# A nanobody against a Variovorax DUF2591 protein

## The binding site

The starting design is a nanobody (VHH) that sits on a loop and the neighbouring strands of a DUF2591 domain-containing protein from Variovorax. Every structure and binding effect described here is computed, not measured.

Target: MRVSEVNGAELDYWVARALGMMPTILRPQGRPSCFVIPAKREAFSFAPSSMWSDGGPIIDRERISFRWDGFGATRWCIAVKQGFRTVEANGETLLVAAMRAVVIDQFGDLELHPVKLPREGSY

Starting design: EVQLVESGGGLVQAGESLRLSCAASGSIAGAIAAGWYRQPPGKQREGVAAINARGIIDYAESVKGRFAISKANAKNTVYLQMNSLRPEDTAVYYCKVRINVIAYWGQGTQVTVSS

Folding the sequences together gives this model.
Amino acid sequence: MRVSEVNGAELDYWVARALGMMPTILRPQGRPSCFVIPAKREAFSFAPSSMWSDGGPIIDRERISFRWDGFGATRWCIAVKQGFRTVEANGETLLVAAMRAVVIDQFGDLELHPVKLPREGSY
Amino acid sequence: EVQLVESGGGLVQAGESLRLSCAASGSIAGAIAAGWYRQPPGKQREGVAAINARGIIDYAESVKGRFAISKANAKNTVYLQMNSLRPEDTAVYYCKVRINVIAYWGQGTQVTVSS
């Protein structure tokens, strides 16, 4: 699956990987959710692609810029991350576009290994 | 690289129909969005119709109910059916397809609607 197609818990997982965290995906309420496991602490939920409290600090720290493309209901956000090279990523929201840019900056825009989702109800 | 070629433009009378086609040189199955823009004489380019990868469609208010966009992935083609044409629809019509972060544009096709 290319990074431009990754959403939700899978995108959150790869963002955590890009930032050097130790992620896992669980289904506490039947929906896949990304959790991060600190070395000596309980796992905590990590949803930077959908929650501003998680994604906003990453956007600020990574100095991500934005523009919109298209018109009306079909508009898409383009996130721009500067580094040795300029990385651009698209998304339906600012958070999705920004988190895809973080993943591409670290791993390139390549096919990611599928994250195996746990069975429904696993915790 | 993807090249886009528009066709189907021409001179028609008000109230008539035209169908524009935008043929892509490569696959558009993975396109984030595809659409049509137009530039009326002496005006800036404006959006006309678009369809995204989730199948959401939007139109400029001035063309709602008269124009219909569709995408045939198997033919790598985007269409614009233009019904009940009016003189104010006169413009150069451009196809745009976005694949990932790259937007591709056609060279444009002229549509002229006389009264």
């Amino acid at each position: 699956m290319r990074v431009s197609e990754v959403n939700g818990a899978e995108l959150d997982y790869w963002v955590a990987r890009a930032l050097g965290m130790m992620p896992t995906i669980l289904r506490p309420q039947g929906r896949p959710s990304c959790f991060v496991i600190p070395a000596k602490r309980e796992a905590f939920s990590f949803a930077p692609s959908s929650m501003w409290s998680d994604g906003g600090p990453i956007i600020d720290r990574e100095r991500i810029s934005f523009r919109w493309d298209g018109f009306g209901a079909t508009r898409w956000c383009i996130a721009v991350k500067q580094g040795f090279r300029t990385v651009e990523a698209n998304g339906e929201t600012l958070l999705v576009a920004a988190m895809r840019a973080v993943v591409i900056d670290q791993f390139g825009d390549l096919e990611l290994h599928p994250v195996k989702l746990p069975r429904e109800g696993s915790y | 690289e993807v090249q886009l070629v528009e066709s189907g433009g021409g001179l028609v009378q008000a109230g008539e129909s035209l169908r524009l086609s935008c043929a892509a040189s490569g696959s558009i199955a993975g396109a984030i969005a595809a659409g049509w823009y137009r530039q009326p004489p002496g005006k800036q380019r404006e959006g006309v119709a678009a369809i995204n990868a989730r199948g959401i469609i939007d139109y400029a208010e001035s063309v709602k109910g008269r124009f219909a966009i569709s995408k045939a992935n198997a033919k790598n083609t985007v269409y614009l059916q233009m019904n009940s044409l009016r003189p104010e629809d006169t413009a150069v019509y451009y196809c745009k397809v976005r694949i990932n972060v790259i937007a591709y544009w056609g060279q444009g096709t002229q549509v002229t609607v006389s009264s």

Residues are numbered sequentially along each chain, without an antibody scheme. The nanobody's CDR2 and framework residue Y37 meet the target loop running from G70 to R75. CDR1 rests against target W76 and N90, while CDR3 forms salt bridges with target D69 and reaches the stretch from E88 to N90.

All mutations are in the nanobody. Each design is made from the parent sequence, meaning the best design so far.

## CDR2 along the target loop and beyond

Problem. Binder I56 grazes target A73 and T74. What does I56T do?

Solution. Predicted affinity is about the same, so the parent sequence stays. Threonine rests against target A73, suggesting that a smaller, more polar side chain can serve at this edge.

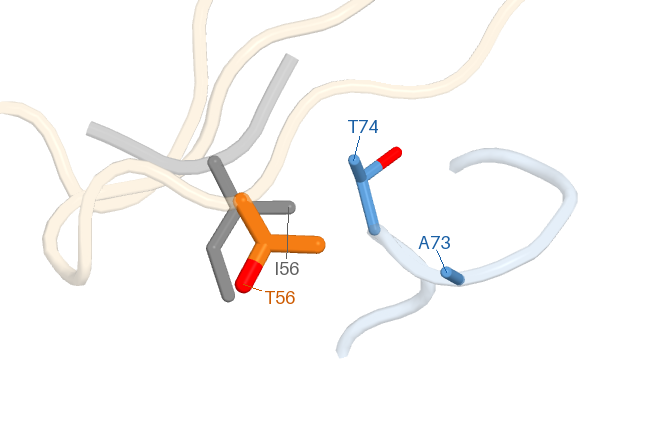
I56T beside target A73 and T74, with the old side chain in gray, the new one in orange and target residues in blue. These views use one predicted model apiece and draw its polar contacts as dashes; the text goes by what most predictions agree on, which may be fewer bonds.

Problem. Binder N52 lies against target T74. How does N52R fare?

Solution. It scores level with the parent sequence and is not kept. Arginine retains the contact and hydrogen-bonds to the backbone of target R75, while binder I56 settles onto target A73. The cost of ordering a long, flexible side chain may offset these additions.

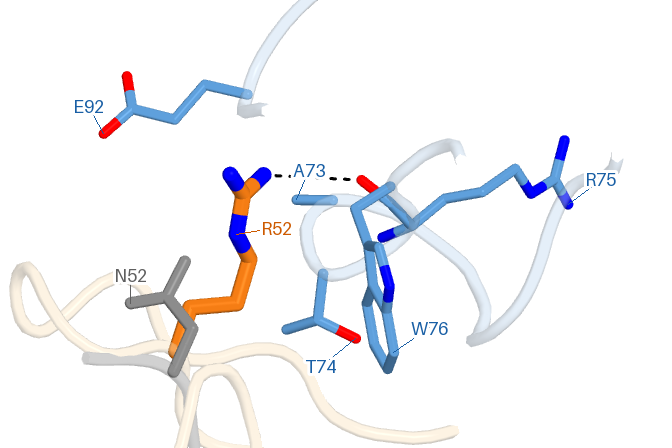
N52R with target A73, T74, R75, W76 and E92.

Problem. N52M puts a nonpolar side chain in place of the same asparagine beside target T74. Does the prediction move?

Solution. Hardly, and N52 stays. Methionine touches target T74 and W76, and binder I56 again meets target A73. Extra contacts alone evidently do not guarantee a predicted gain.

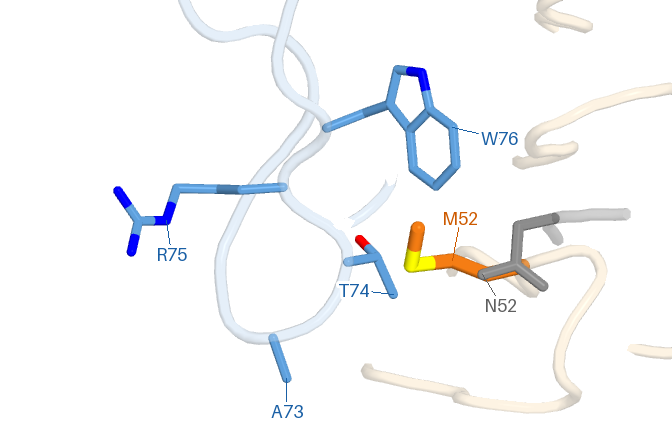
N52M with target A73, T74, R75 and W76.

Problem. Binder R54 leans on target E92 and forms a salt bridge with it. What follows from R54K?

Solution. The prediction is essentially a tie, leaving the parent sequence in place. Lysine loses the packing but keeps the salt bridge, which may be why it can stand in for arginine.

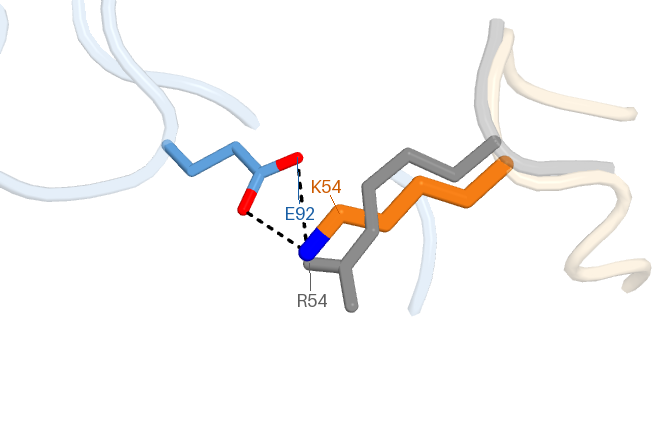
R54K beside target E92.

Problem. Binder A53 makes no lasting contact with the target. What happens with A53I?

Solution. Predicted affinity increases, and A53I joins the parent sequence. Isoleucine reaches target W76, binder R54 now lies against that tryptophan too, and binder I56 meets target A73. The likely reason is that a larger hydrophobic side chain covers aromatic surface that alanine cannot reach.

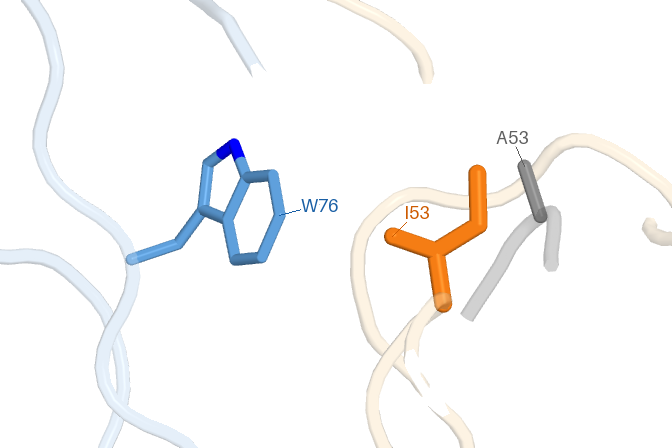
A53I beside target W76.

## CDR3 and CDR2 across the strands

Problem. Binder N52 contacts target T74, and binder V101 contacts target E88 and A89. How do N52L and V101M perform together?

Solution. The design comes out far behind in the prediction and is dropped. It has no reliable modelled placement, so contacts cannot explain the loss, and neither mutation can be singled out.

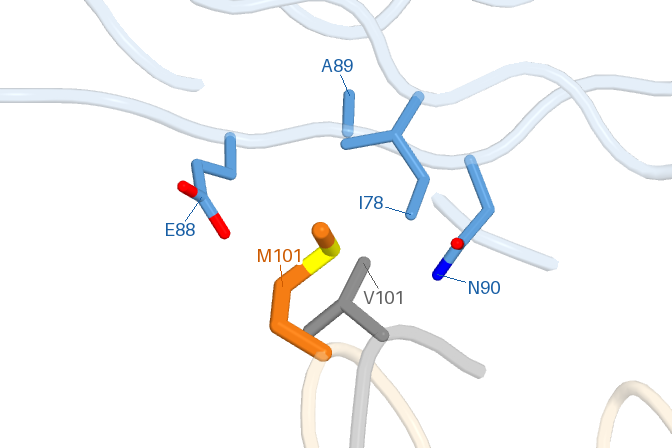
V101M with target I78, E88, A89 and N90.

Problem. Binder N100 hydrogen-bonds to target N90. What is the effect of N100V?

Solution. Predicted affinity decreases sharply, and N100 stays. The model leaves the new contacts uncertain. Valine's side chain cannot form that hydrogen bond, but its branching close to the backbone may also be a poor fit for this part of CDR3.

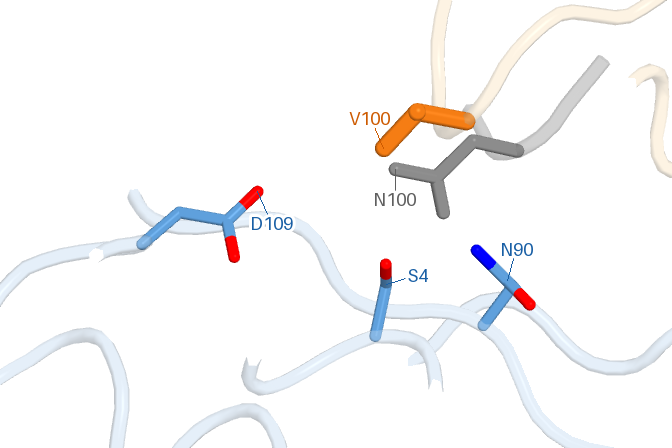
N100V with target S4, N90 and D109.

Problem. Binder V101 sits against target E88 and A89. Does V101I change anything?

Solution. The design scores about even with the parent sequence, which is retained. Isoleucine touches the same residues, so its extra carbon appears to be tolerated without adding much.

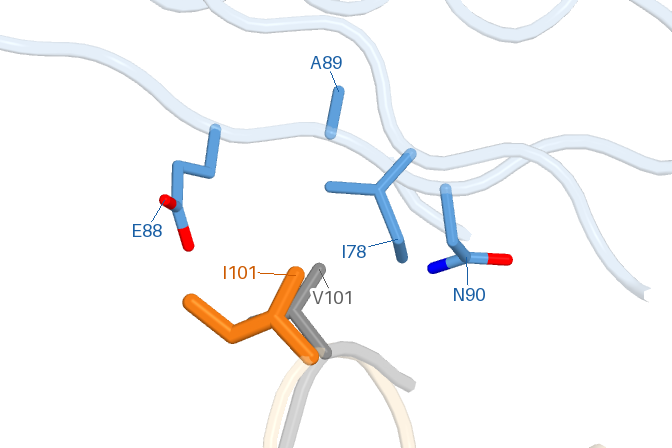
V101I with target I78, E88, A89 and N90.

Problem. Binder I53 covers target W76, and binder N100 hydrogen-bonds to target N90. What do I53S and N100D do together?

Solution. This design is predicted to bind more weakly and is set aside. Its position on the target is unclear. Lost hydrophobic contact or a new negative charge near an acidic surface could be responsible, but the pair does not separate them.

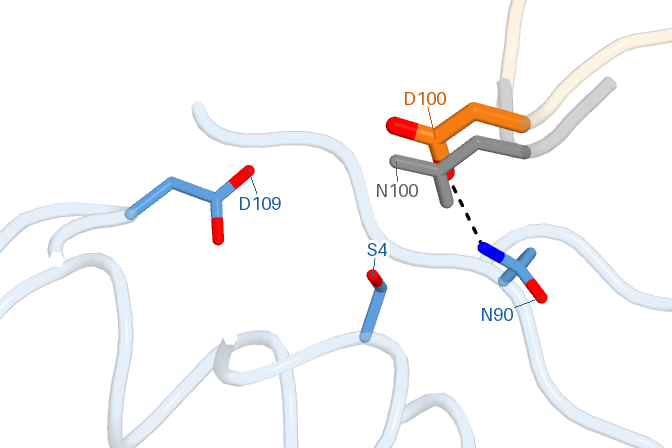
N100D with target S4, N90 and D109.

Problem. Binder R54 lies against target W76 and E92, while binder Y59 only brushes target F71. Where does R54F with Y59H land?

Solution. It scores below the parent sequence, and neither mutation is kept. With no dependable model of the complex, the cause remains open.

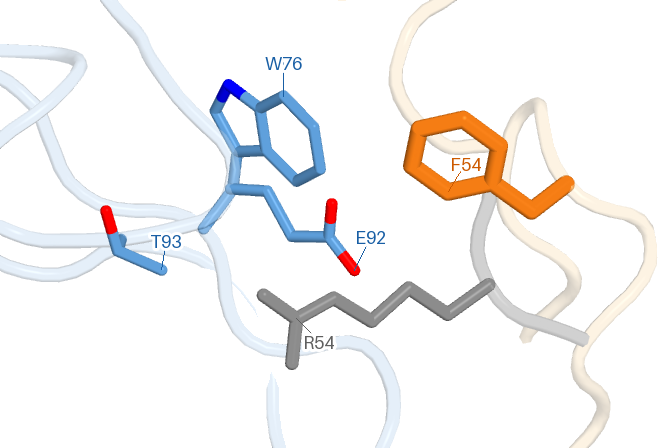
R54F with target W76, E92 and T93.

## CDR1 and the loops beside it

Problem. Binder A33 has no consistent partner on the target. What comes of A33L?

Solution. The design is predicted to bind more tightly and becomes the parent sequence, now carrying A33L and A53I. Leucine fits against target D69 and G70, and binder N52 gains contact with target W76. Leucine probably fills space at the start of the target loop, where glycine's lack of a side chain allows a close approach.

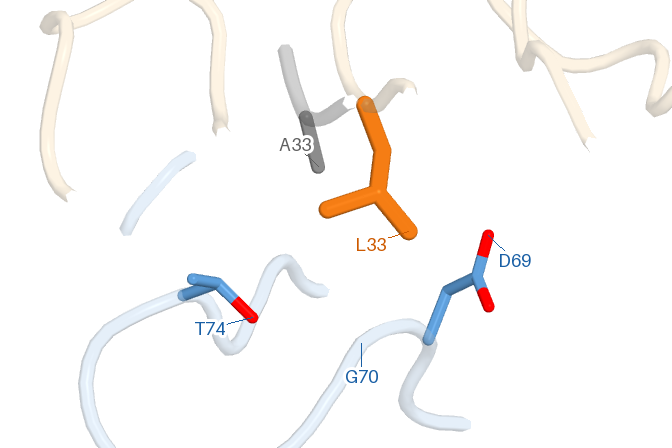
A33L with target D69, G70 and T74.

Problem. Binder I53 rests on target W76. What does I53S do alone?

Solution. Predicted affinity decreases steeply, so I53 stays. Serine only skims target W76, and binder N52 loses its contact with that ring. Together with the alanine comparison, this suggests that position 53 needs hydrophobic bulk.

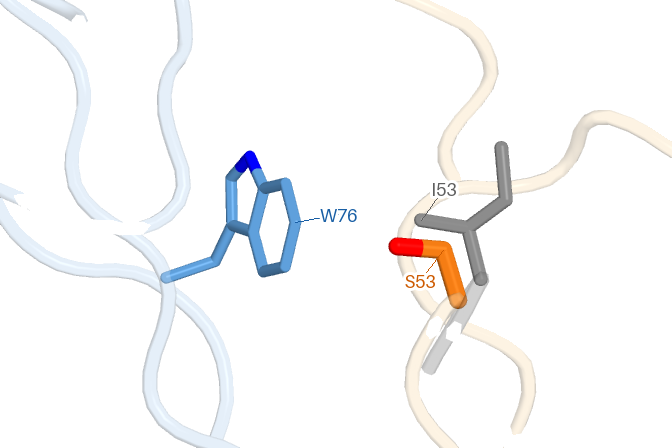
I53S beside target W76.

Problem. Binder I32 contacts target W76 and N90, and binder V101 contacts target E88 and A89. How does I32S with V101G compare?

Solution. It scores far below the parent sequence and is discarded. No trustworthy arrangement of the complex emerges. Both mutations remove nonpolar side chains from the interface, a plausible cause, though their shares are unknown.

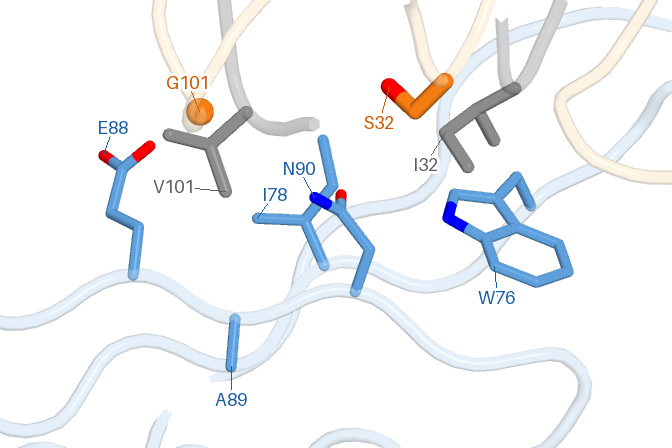
V101G and I32S with target W76, I78, E88, A89 and N90.

## The strands and the loop between them

Problem. Binder R54 touches target W76 and forms a salt bridge with target E92, while binder N100 hydrogen-bonds to target N90. What results from R54V with N100G?

Solution. The design comes out ahead in the prediction, and both mutations enter the parent sequence. Valine stays against target W76 without the salt bridge, and glycine lightly brushes target I78 and E88.

Other binder residues adjust. I32 reaches target I78, N52 hydrogen-bonds to the backbone of target T74, and the backbone of V101 hydrogen-bonds to target R67. Meanwhile N52 leaves target W76, and V101 leaves target A89. Glycine may let CDR3 settle in a way that valine at position 100 cannot, but neither mutation is tested alone, so the credit belongs to the pair.

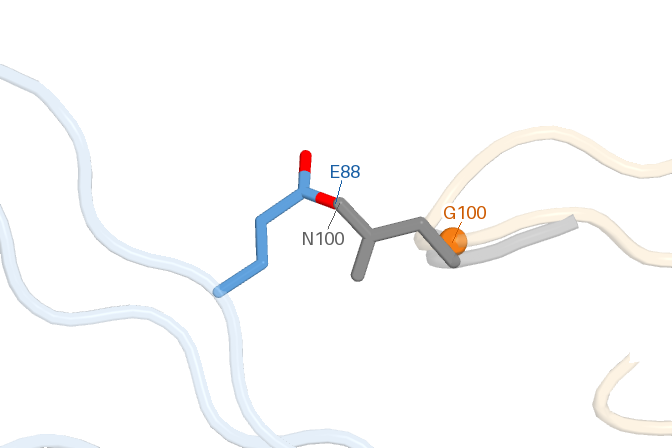
N100G near target E88, with the old binder laid onto the new pose.

Problem. Binder V54 lies against target W76. What does V54L bring?

Solution. Predicted affinity decreases, and valine is retained. Leucine also touches target W76, so the contacts do not explain the difference. The more compact valine may simply fit better.

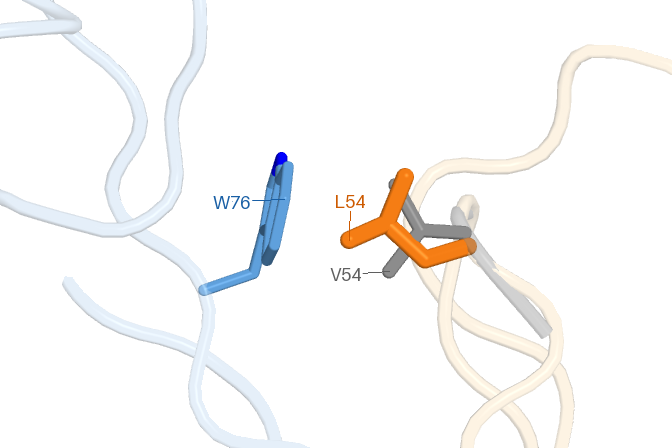
V54L beside target W76.

Problem. Binder L33 meets target D69 and G70, and binder Y59 grazes target F71. How do L33S and Y59S fare together?

Solution. The design is predicted to bind much more weakly and is not carried forward. Binder S33 trades packing for a hydrogen bond to target D69, while S59 still only grazes target F71. Losing the leucine is a likely cause, given the earlier gain from A33L, but Y59S may contribute.

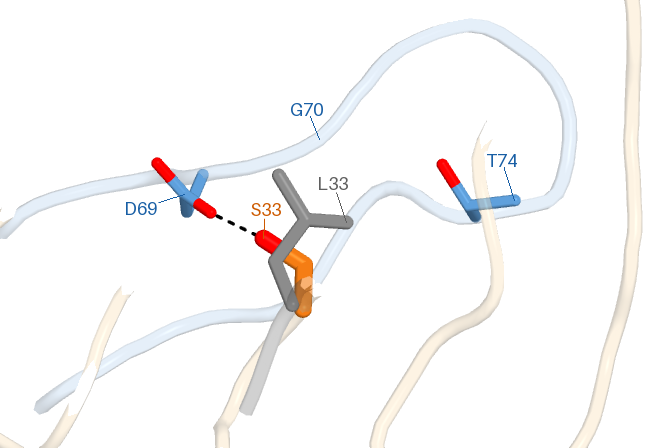
L33S with target D69, G70 and T74.

Problem. Binder V101 now rests on target E88, with its backbone hydrogen-bonded to target R67. What does V101I do in this setting?

Solution. Predicted affinity holds roughly steady, and V101 stays. Isoleucine keeps those contacts and adds a backbone hydrogen bond to target E88, with no evident benefit. These similar branched side chains seem interchangeable here.

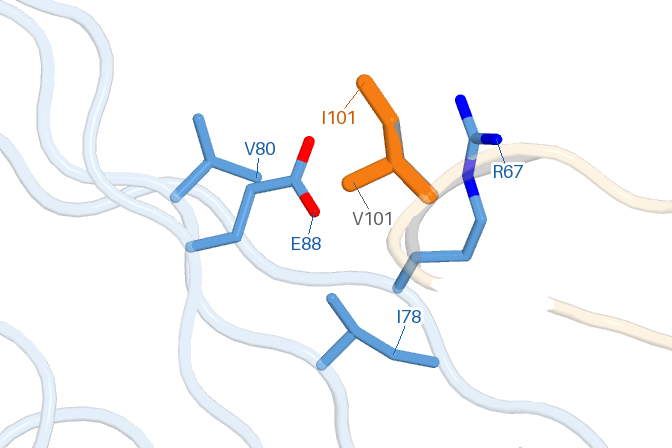
V101I with target R67, I78, V80 and E88.

Problem. Binder Y59 makes only glancing contact with target F71. What is the effect of Y59F?

Solution. The design scores on a par with the parent sequence, which stands. Phenylalanine touches target F71 just as lightly, suggesting that the tyrosine hydroxyl contributes little.

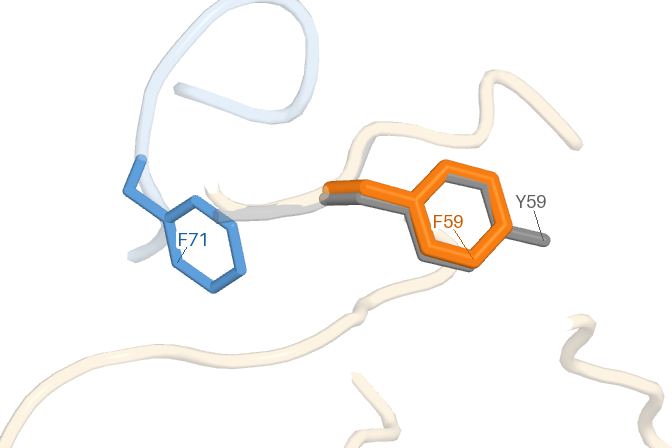
Y59F beside target F71.

## The interface as a whole

The best design carries A33L, A53I, R54V and N100G. It comes out far ahead of the starting design in the prediction, with moderate confidence in its modelled interface.

Final design: EVQLVESGGGLVQAGESLRLSCAASGSIAGAILAGWYRQPPGKQREGVAAINIVGIIDYAESVKGRFAISKANAKNTVYLQMNSLRPEDTAVYYCKVRIGVIAYWGQGTQVTVSS

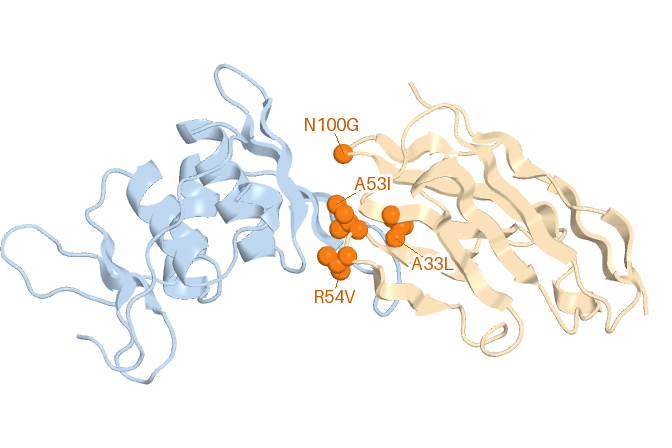
The final complex, with the target in pale blue, the binder in pale orange and side chains that differ from the start as orange spheres.

The predictions favor hydrophobic cover for target W76, supplied by binder I32, I53 and V54. The evidence is clearest at position 53, where isoleucine beats both alanine and serine. At position 54, valine is preferred to leucine. They also favor leucine at binder position 33, against target D69 and G70, and glycine at 100 when paired with V54. Position 101 accepts valine or isoleucine beside target E88, with its backbone bonded to target R67.

Several unchanged binder residues complete the modelled interface. Y37 and A50 meet target F71, N52 and D58 hydrogen-bond to the target loop's backbone, and positively charged K96 and R98 pair with target D69, although R98 also lies near the like-charged target R67. Of these, only position 52 is varied, and arginine or methionine there brings no predicted gain.

The predictions argue against serine at binder position 53, leucine at 54 and valine at 100. Less directly, since the evidence comes from paired mutations, they also argue against stripping the nonpolar side chains from positions 32, 33 and 101. Overall, they favor well-fitted nonpolar side chains over simply adding hydrogen bonds.